Antibody variants against a cyanobacterial putative redox protein

The site posed a problem of mixed chemistry: an antibody had to cover exposed hydrophobic side chains on a mostly helical surface while accommodating the arginine, lysine and glutamate residues beside them. The target was a putative redox protein from Cyanophyceae, annotated as a regulator of disulfide bond formation, and the binder was an antibody Fv.

Target sequence: MNSLSSDTLLLDLRGVSCPLNFIRIKLKLENILSGSILEVWLDPGEPMEQVPESLTMEGCQIESISDHHEFFSIKIRCS

Starting design: VH: QVQLVQSGAEVKKPGASVKVSCKASGYNVKGYLMNWVRQAPGQGLEWMGDIFLTFNLIQYDKKFQGRVTMTRDTSISTAYMELSRLRSDDTAVYYCARFPVLDPDDTGFDVWGQGTTVTVSS VL: DIQMTQSPSFLSASVGDRVTITCRASQGISKNLAWYQQKPEKAPKRLIYAASNLVSGVPSRFSGSGSGTEFTLTISSLQPEDFATYYCQQSKELPLTFGQGTKLEIK

In silico complex, binder last:
């Protein structure tokens, strides 16, 4: 079990456009323990229209999406 | 040392295609997008698209979509740009250039290939 | 698409002059801007990234400033090797776009 990494890691991508936001998510996921949750903050609009779909197409699970009005928080698990 | 080495000059007739290669060396390609930029004689710089060498991510400028194909061979760290249905106004120097993706404060193209001259003439 | 407009398009100056080139974005790009120098028959060379950060090895007479929509490149004391064409480039969103260029010539 990943007790030393059980906390959700955060990647703040507010202000980051596609495809750079997606690239950074994928690279971050490669550097964390398998099965860990990555929380990502994204701007509304194009990032939210494209990033979750792209992650799902790559085999990631979107565990939750939270609307914080000025941005969205998504929690991602990839095994 | 970090290098981007491109294939040699090409002379083509209208209607043909050209494929330019760009071999990356001296760095970890996972940290960079490979971009293609062209410059017609006496003109400015024009972005054509980009490709990530380590997973399938390709973006094209709309004005080239349908005529440009960007591919890669990860085993030799090489990117390719193919432009089809060539016309005389495609005469240009074609550059590959890398864009750092890991540091949010690092912008623009820090390393460029030497350029590949493509001449399209009848 | 974000248009980048440089001014002037052409600049004639003498060695030792202070030179300023401006670049305007059609919408806010924060500090997502780079400056390049290009000499004839050579690839462009990045001088400045993130609007104001000098690339290692670039002479300190070069400086950049600005944020949002208005940016400047300044050469504080022009040297003979600085005669070239200068481009700005935004990296806020695709397609990546360049200014039209500023050709700097010796007077």
């Amino acid at each position: 079990m990943n007790s030393l990494s059980s906390d959700t890691l955060l990647l703040d991508l507010r202000g980051v456009s596609c495809p750079l936001n997606f690239i950074r998510i994928k690279l971050k996921l490669e550097n964390i323990l398998s099965g860990s949750i990555l929380e990502v903050w994204l701007d509304p609009g194009e990032p939210m229209e494209q990033v979750p779909e792209s992650l799902t197409m790559e085999g990631c699970q979107i565990e939750s999406i939270s609307d914080h009005h000025e941005f969205f928080s998504i929690k991602i698990r990839c095994s | 040392q970090v290098q981007l080495v491109q294939s040699g000059a090409e002379v083509k007739k209208p209607g043909a295609s050209v494929k330019v290669s760009c071999k990356a060396s001296g760095y970890n390609v996972k940290g960079y997008l490979m971009n293609w930029v062209r410059q017609a004689p006496g003109q400015g710089l024009e972005w054509m698209g980009d490709i990530f060498l380590t997973f399938n991510l390709i973006q094209y400028d709309k004005k080239f979509q349908g005529r440009v194909t960007m591919t890669r061979d990860t085993s030799i760290s090489t990117a390719y740009m193919e432009l089809s249905r060539l016309r005389s106004d495609d005469t240009a120097v074609y550059y590959c250039a890398r864009f750092p993706v890991l540091d949010p404060d690092d912008t623009g193209f820090d390393v460029w290939g030497q350029g590949t001259t493509v001449t399209v003439s009848s | 698409d974000i248009q980048m407009t440089q001014s002037p398009s052409f600049l004639s100056a003498s060695v030792g002059d202070r030179v300023t080139i401006t670049c305007r974005a059609s919408q806010g790009i924060s500090k997502n801007l780079a400056w390049y120098q290009q000499k004839p028959e050579k690839a462009p060379k990045r001088l400045i990234y993130a609007a104001s950060n000098l690339v290692s090895g670039v002479p300190s007479r070069f400086s950049g400033s600005g944020s949002g929509t208005e940016f400047t490149l300044t050469i504080s004391s022009l040297q003979p090797e600085d005669f070239a064409t200068y481009y700005c480039q935004q990296s806020k969103e695709l397609p990546l776009t360049f200014g039209q260029g500023t050709k700097l010539e010796i007077k």

All structures and outcomes described here were computed by a predictive model rather than measured, and real binding may differ. Residues are numbered sequentially along each chain, with antibody residues marked heavy or light.

In the starting design, heavy Leu33, Phe52, Phe55, Leu57 and Val101 surrounded target Ile23. Heavy Lys30 formed a salt bridge with target Glu30 at one end of the site, and light Leu94 rested on target Pro19 toward the other. This design was the first reference, meaning the best design so far, from which each mutant was made and against which it was judged.

With phenylalanine in place of heavy Leu57, predicted affinity fell. The leucine, in CDR-H2, had lain against target Pro19 and Ile23. The mutant could not be placed reliably on the target, so a poor fit of the larger, rigid ring was only a possible explanation.

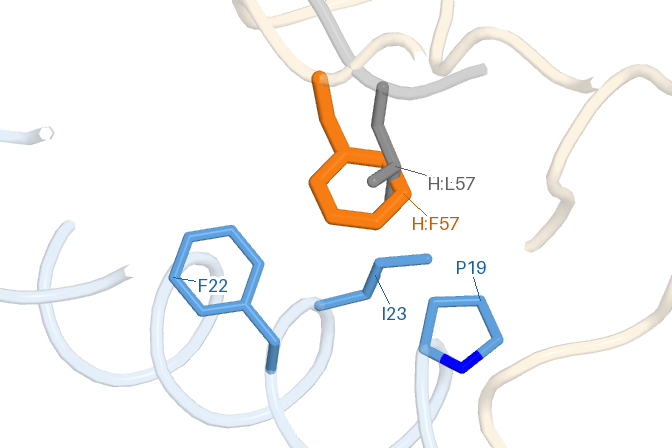
Phenylalanine in place of heavy Leu57 near target Pro19, Phe22 and Ile23, with the old side chain gray, the new one orange and target residues blue. These views use one predicted model apiece and draw its polar contacts as dashes; the text goes by what most predictions agree on, which may be fewer bonds.

A mutant with proline in place of heavy Leu53 and isoleucine in place of heavy Leu57 scored far above the reference, and both edits were carried forward. Heavy position 53 made no consistent target contact before or after, while position 57 moved from target Pro19 and Ile23 to Phe22. Heavy Phe55 also shifted, leaving target Ile23 and gaining Leu27 and Glu30. Proline and the β-branched isoleucine both restrict the backbone and may have reseated the loop, but their contributions could not be separated.

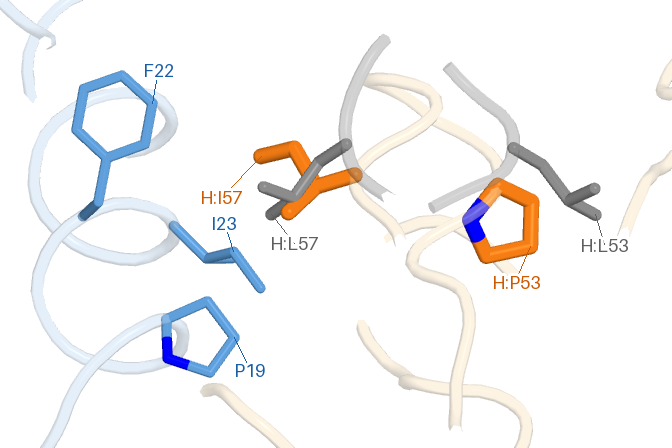
Proline in place of heavy Leu53 and isoleucine in place of heavy Leu57, with target Pro19, Phe22 and Ile23.

Isoleucine in place of heavy Phe55, together with tryptophan in place of heavy Ile57, ranked far lower. In the reference, heavy Phe55 had spanned target Lys26, Leu27 and Glu30, and heavy Ile57 had met target Phe22. The edits redistributed bulk within the loop, but no dependable bound structure emerged to show the consequences.

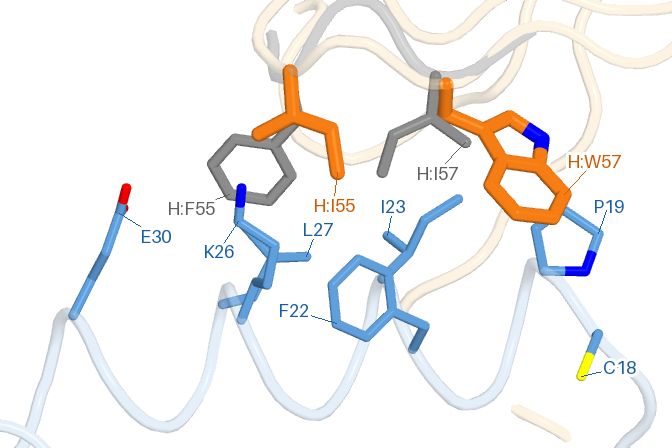
Isoleucine in place of heavy Phe55 and tryptophan in place of heavy Ile57, overlaid on the reference pose near target Phe22, Lys26, Leu27 and Glu30.

Lysine in place of heavy Val101 caused a large fall in predicted affinity. This CDR-H3 valine had sat against target Leu20 and Ile23, with a backbone hydrogen bond to target Arg24. The mutant's binding mode was uncertain, although a positive charge would plausibly be costly between hydrophobic side chains and close to an arginine.

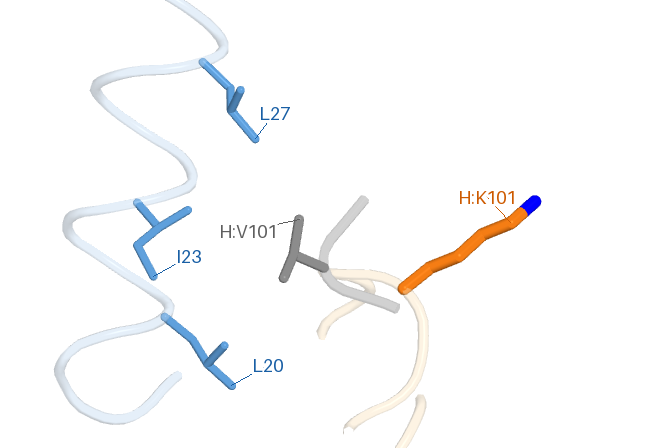
Lysine in place of heavy Val101, with target Leu20, Ile23 and Leu27.

The mutant carrying asparagine in place of heavy Ile57 scored far below the reference. It gave no trustworthy arrangement of the complex. Asparagine is not far from isoleucine in size, which suggested that the earlier contact with target Phe22 depended on a nonpolar surface that an amide could not supply.

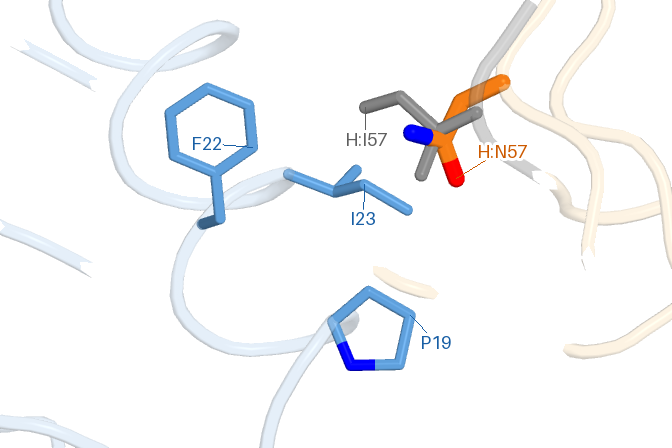
Asparagine in place of heavy Ile57, with target Pro19, Phe22 and Ile23.

With arginine in place of heavy Phe52, predicted affinity fell steeply. The CDR-H2 ring had covered target Ile23 and Leu27, one helical turn apart. The new contacts could not be established, but this patch offered little to compensate a charged group for losing its surrounding water.

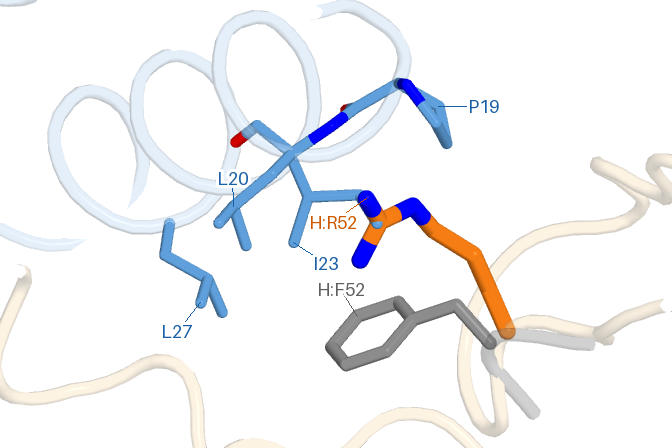
Arginine in place of heavy Phe52, overlaid on the reference pose with target Pro19, Leu20, Ile23 and Leu27.

Tryptophan in place of light Leu96 ranked higher and became part of the reference. The CDR-L3 leucine had made no lasting contact with the target, whereas the larger indole reached target Leu20. Heavy Phe99 also came against that leucine and heavy Leu102 settled on target Leu27, although heavy Val101 lost target Ile23. Fuller enclosure of target Leu20 by the two chains probably accounted for the gain.

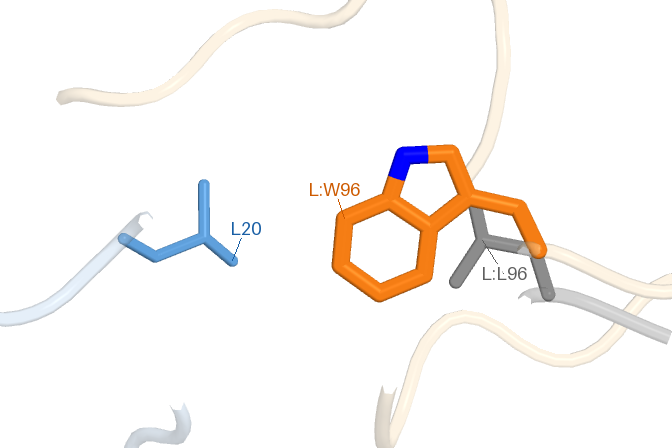
Tryptophan in place of light Leu96, with target Leu20.

Threonine in place of heavy Phe52 ranked far lower than this reference. The small side chain kept target Ile23 but no longer reached Leu27. Heavy Lys30 lost both target Leu27 and its salt bridge to Glu30, and heavy Leu33 came away from target Ile23. New contacts along CDR-H2, including a hydrogen bond from heavy Thr54 to target Glu30, evidently did not compensate. The ring thus appeared to help position its neighbors.

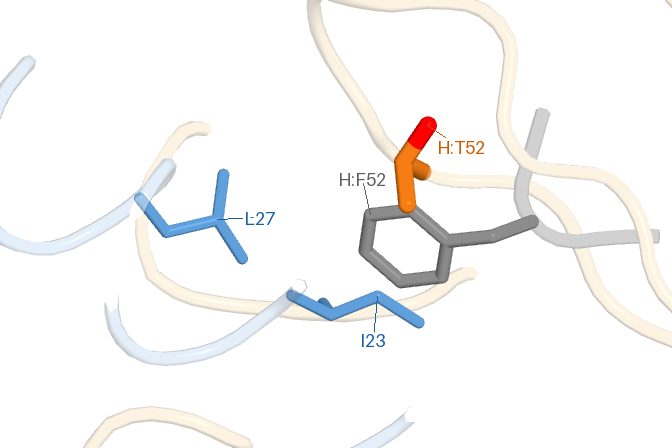
Threonine in place of heavy Phe52, with target Ile23 and Leu27.

When aspartate stood in place of heavy Phe55, predicted affinity fell sharply. The carboxylate formed a salt bridge with target Lys26, but the ring's broad packing across target Lys26, Leu27 and Glu30 was gone. An ion pair was apparently a poor exchange for that coverage, perhaps more so with the negative target Glu30 nearby.

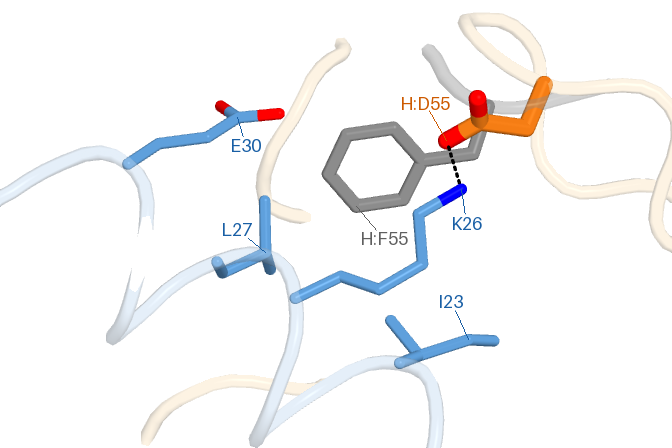
Aspartate in place of heavy Phe55, with target Ile23, Lys26, Leu27 and Glu30.

Aspartate in place of heavy Gln59 scored about level with the reference and was not retained. The CDR-H2 glutamine had rested on target Pro19, which the shorter aspartate only grazed. That contact seemed to contribute little.

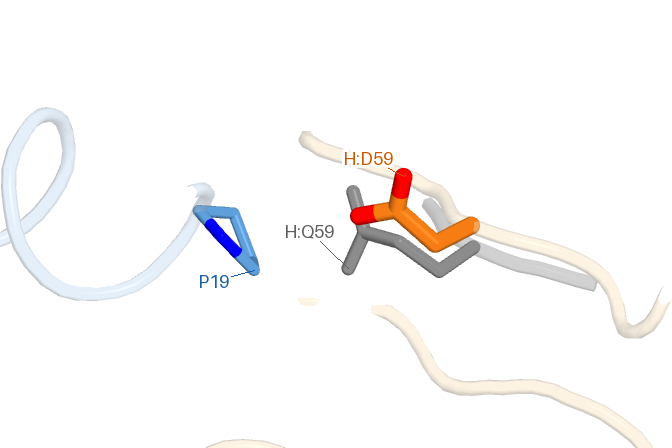
Aspartate in place of heavy Gln59, with target Pro19.

A mutant with leucine in place of heavy Phe52 scored below the reference. Like threonine, leucine held target Ile23 without Leu27, and heavy Leu33 again lost target Ile23. Heavy Ile57 also slid from target Phe22 to Ile23. The penalty was milder than with threonine or arginine, consistent with hydrophobic bulk partly replacing the ring.

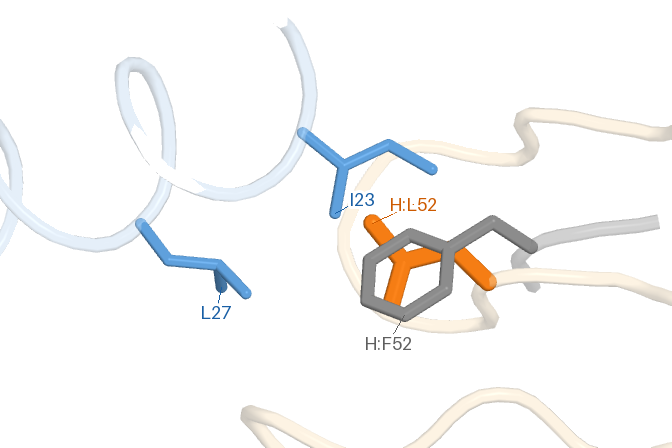
Leucine in place of heavy Phe52, with target Ile23 and Leu27.

Valine in place of heavy Leu33, combined with leucine in place of heavy Phe99, lowered predicted affinity. In CDR-H1, firm contact with target Ile23 gave way to a marginal approach to Leu20 and Ile23, while the new CDR-H3 leucine still met target Leu20. The shorter reach of valine was a plausible cause, but neither edit was tested alone.

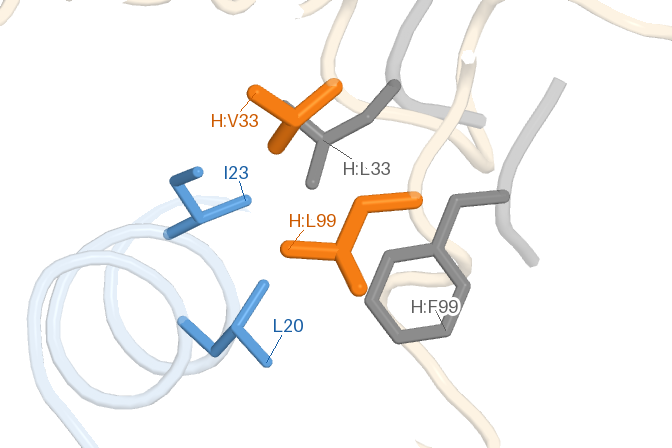
Valine in place of heavy Leu33 and leucine in place of heavy Phe99, with target Leu20 and Ile23.

Tryptophan in place of heavy Ile57, now as a single edit, ranked far lower. The indole kept target Phe22 and extended to Ile23, Lys26 and Glu58. Heavy Val101 regained target Ile23, while heavy Gln59 lost target Pro19. These wider contacts did not explain the result, though the earlier phenylalanine mutant also suggested that aromatic bulk suited this position poorly.

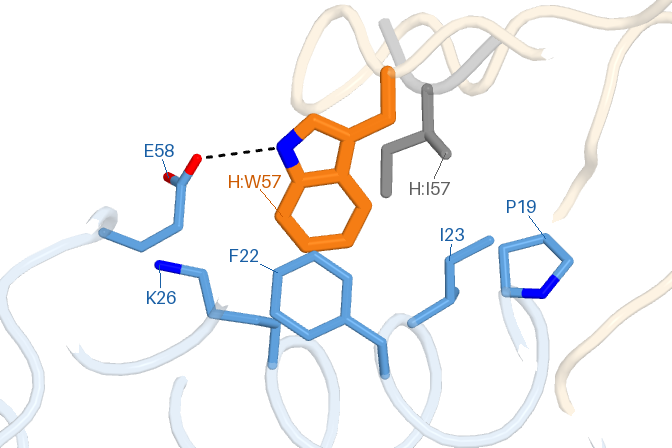
Tryptophan in place of heavy Ile57, with target Pro19, Phe22, Ile23, Lys26 and Glu58.

With tryptophan in place of heavy Val101, the design scored far below the reference. Valine had combined packing against target Leu20 with a backbone hydrogen bond to Arg24, and the mutant had no well-defined placement. Since lysine had also fared badly here, limited room may have mattered as well as charge.

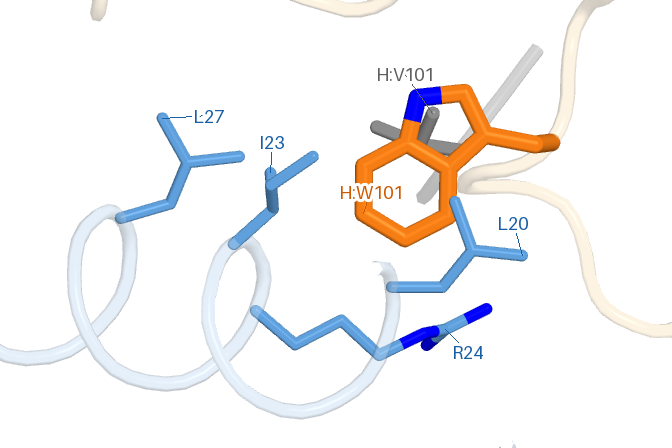
Tryptophan in place of heavy Val101, with target Leu20, Ile23, Arg24 and Leu27.

Glutamine in place of heavy Pro104 left predicted affinity essentially unchanged, and the reference kept its proline. Both residues merely brushed target Arg24, as might be expected of a tolerant CDR-H3 position at the rim of the interface.

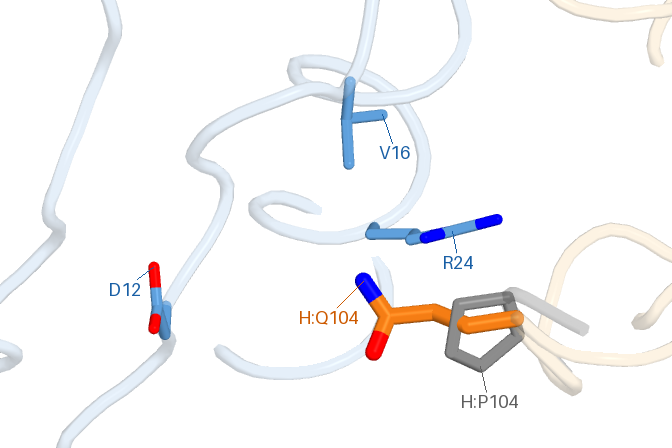
Glutamine in place of heavy Pro104, with target Asp12, Val16 and Arg24.

With lysine in place of heavy Phe99, predicted affinity rose, and the edit was kept. Lysine preserved the contact with target Leu20, presumably through its methylene groups. Further along CDR-H3, heavy Val101 recovered target Ile23, heavy Leu102 came against target Arg24, and heavy Asp103 gained a backbone hydrogen bond to the same arginine. Heavy Phe52 lost target Leu27. The lysine formed no salt bridge with the target, so the benefit may have come from a better-seated loop.

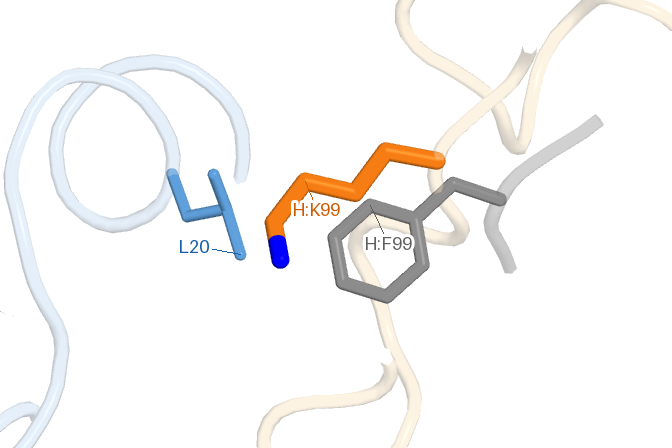
Lysine in place of heavy Phe99, with target Leu20.

This mutant was the best design overall, carrying heavy Pro53, Ile57 and Lys99 and light Trp96. It ranked far higher than the starting design, and its interface was predicted with confidence.

Final design: VH: QVQLVQSGAEVKKPGASVKVSCKASGYNVKGYLMNWVRQAPGQGLEWMGDIFPTFNIIQYDKKFQGRVTMTRDTSISTAYMELSRLRSDDTAVYYCARKPVLDPDDTGFDVWGQGTTVTVSS VL: DIQMTQSPSFLSASVGDRVTITCRASQGISKNLAWYQQKPEKAPKRLIYAASNLVSGVPSRFSGSGSGTEFTLTISSLQPEDFATYYCQQSKELPWTFGQGTKLEIK

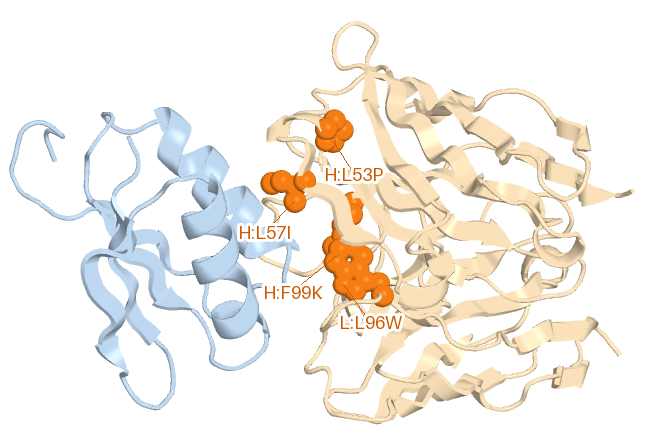
The whole final complex, with the target pale blue, the binder pale orange and side chains that differ from the start shown as orange spheres.

Overall, the predictions favored well-fitted nonpolar coverage of target Pro19, Leu20, Phe22, Ile23 and Leu27. Among the residues tried, this meant phenylalanine at heavy positions 52 and 55, isoleucine at heavy 57 together with proline at 53, and a compact valine at heavy 101, with weaker evidence for leucine at heavy 33. Target Leu20 was best served by tryptophan at light 96 and lysine at heavy 99. Polar contacts bordered this core, joining heavy Lys30 to target Glu30, CDR-H3 to target Arg24 and CDR-L3 to target Ser17, while heavy 59 and 104 each tolerated the one edit tested. The predictions disfavored smaller or charged replacements for the rings at heavy 52 and 55, aromatic or polar residues at heavy 57, and long or bulky side chains at heavy 101.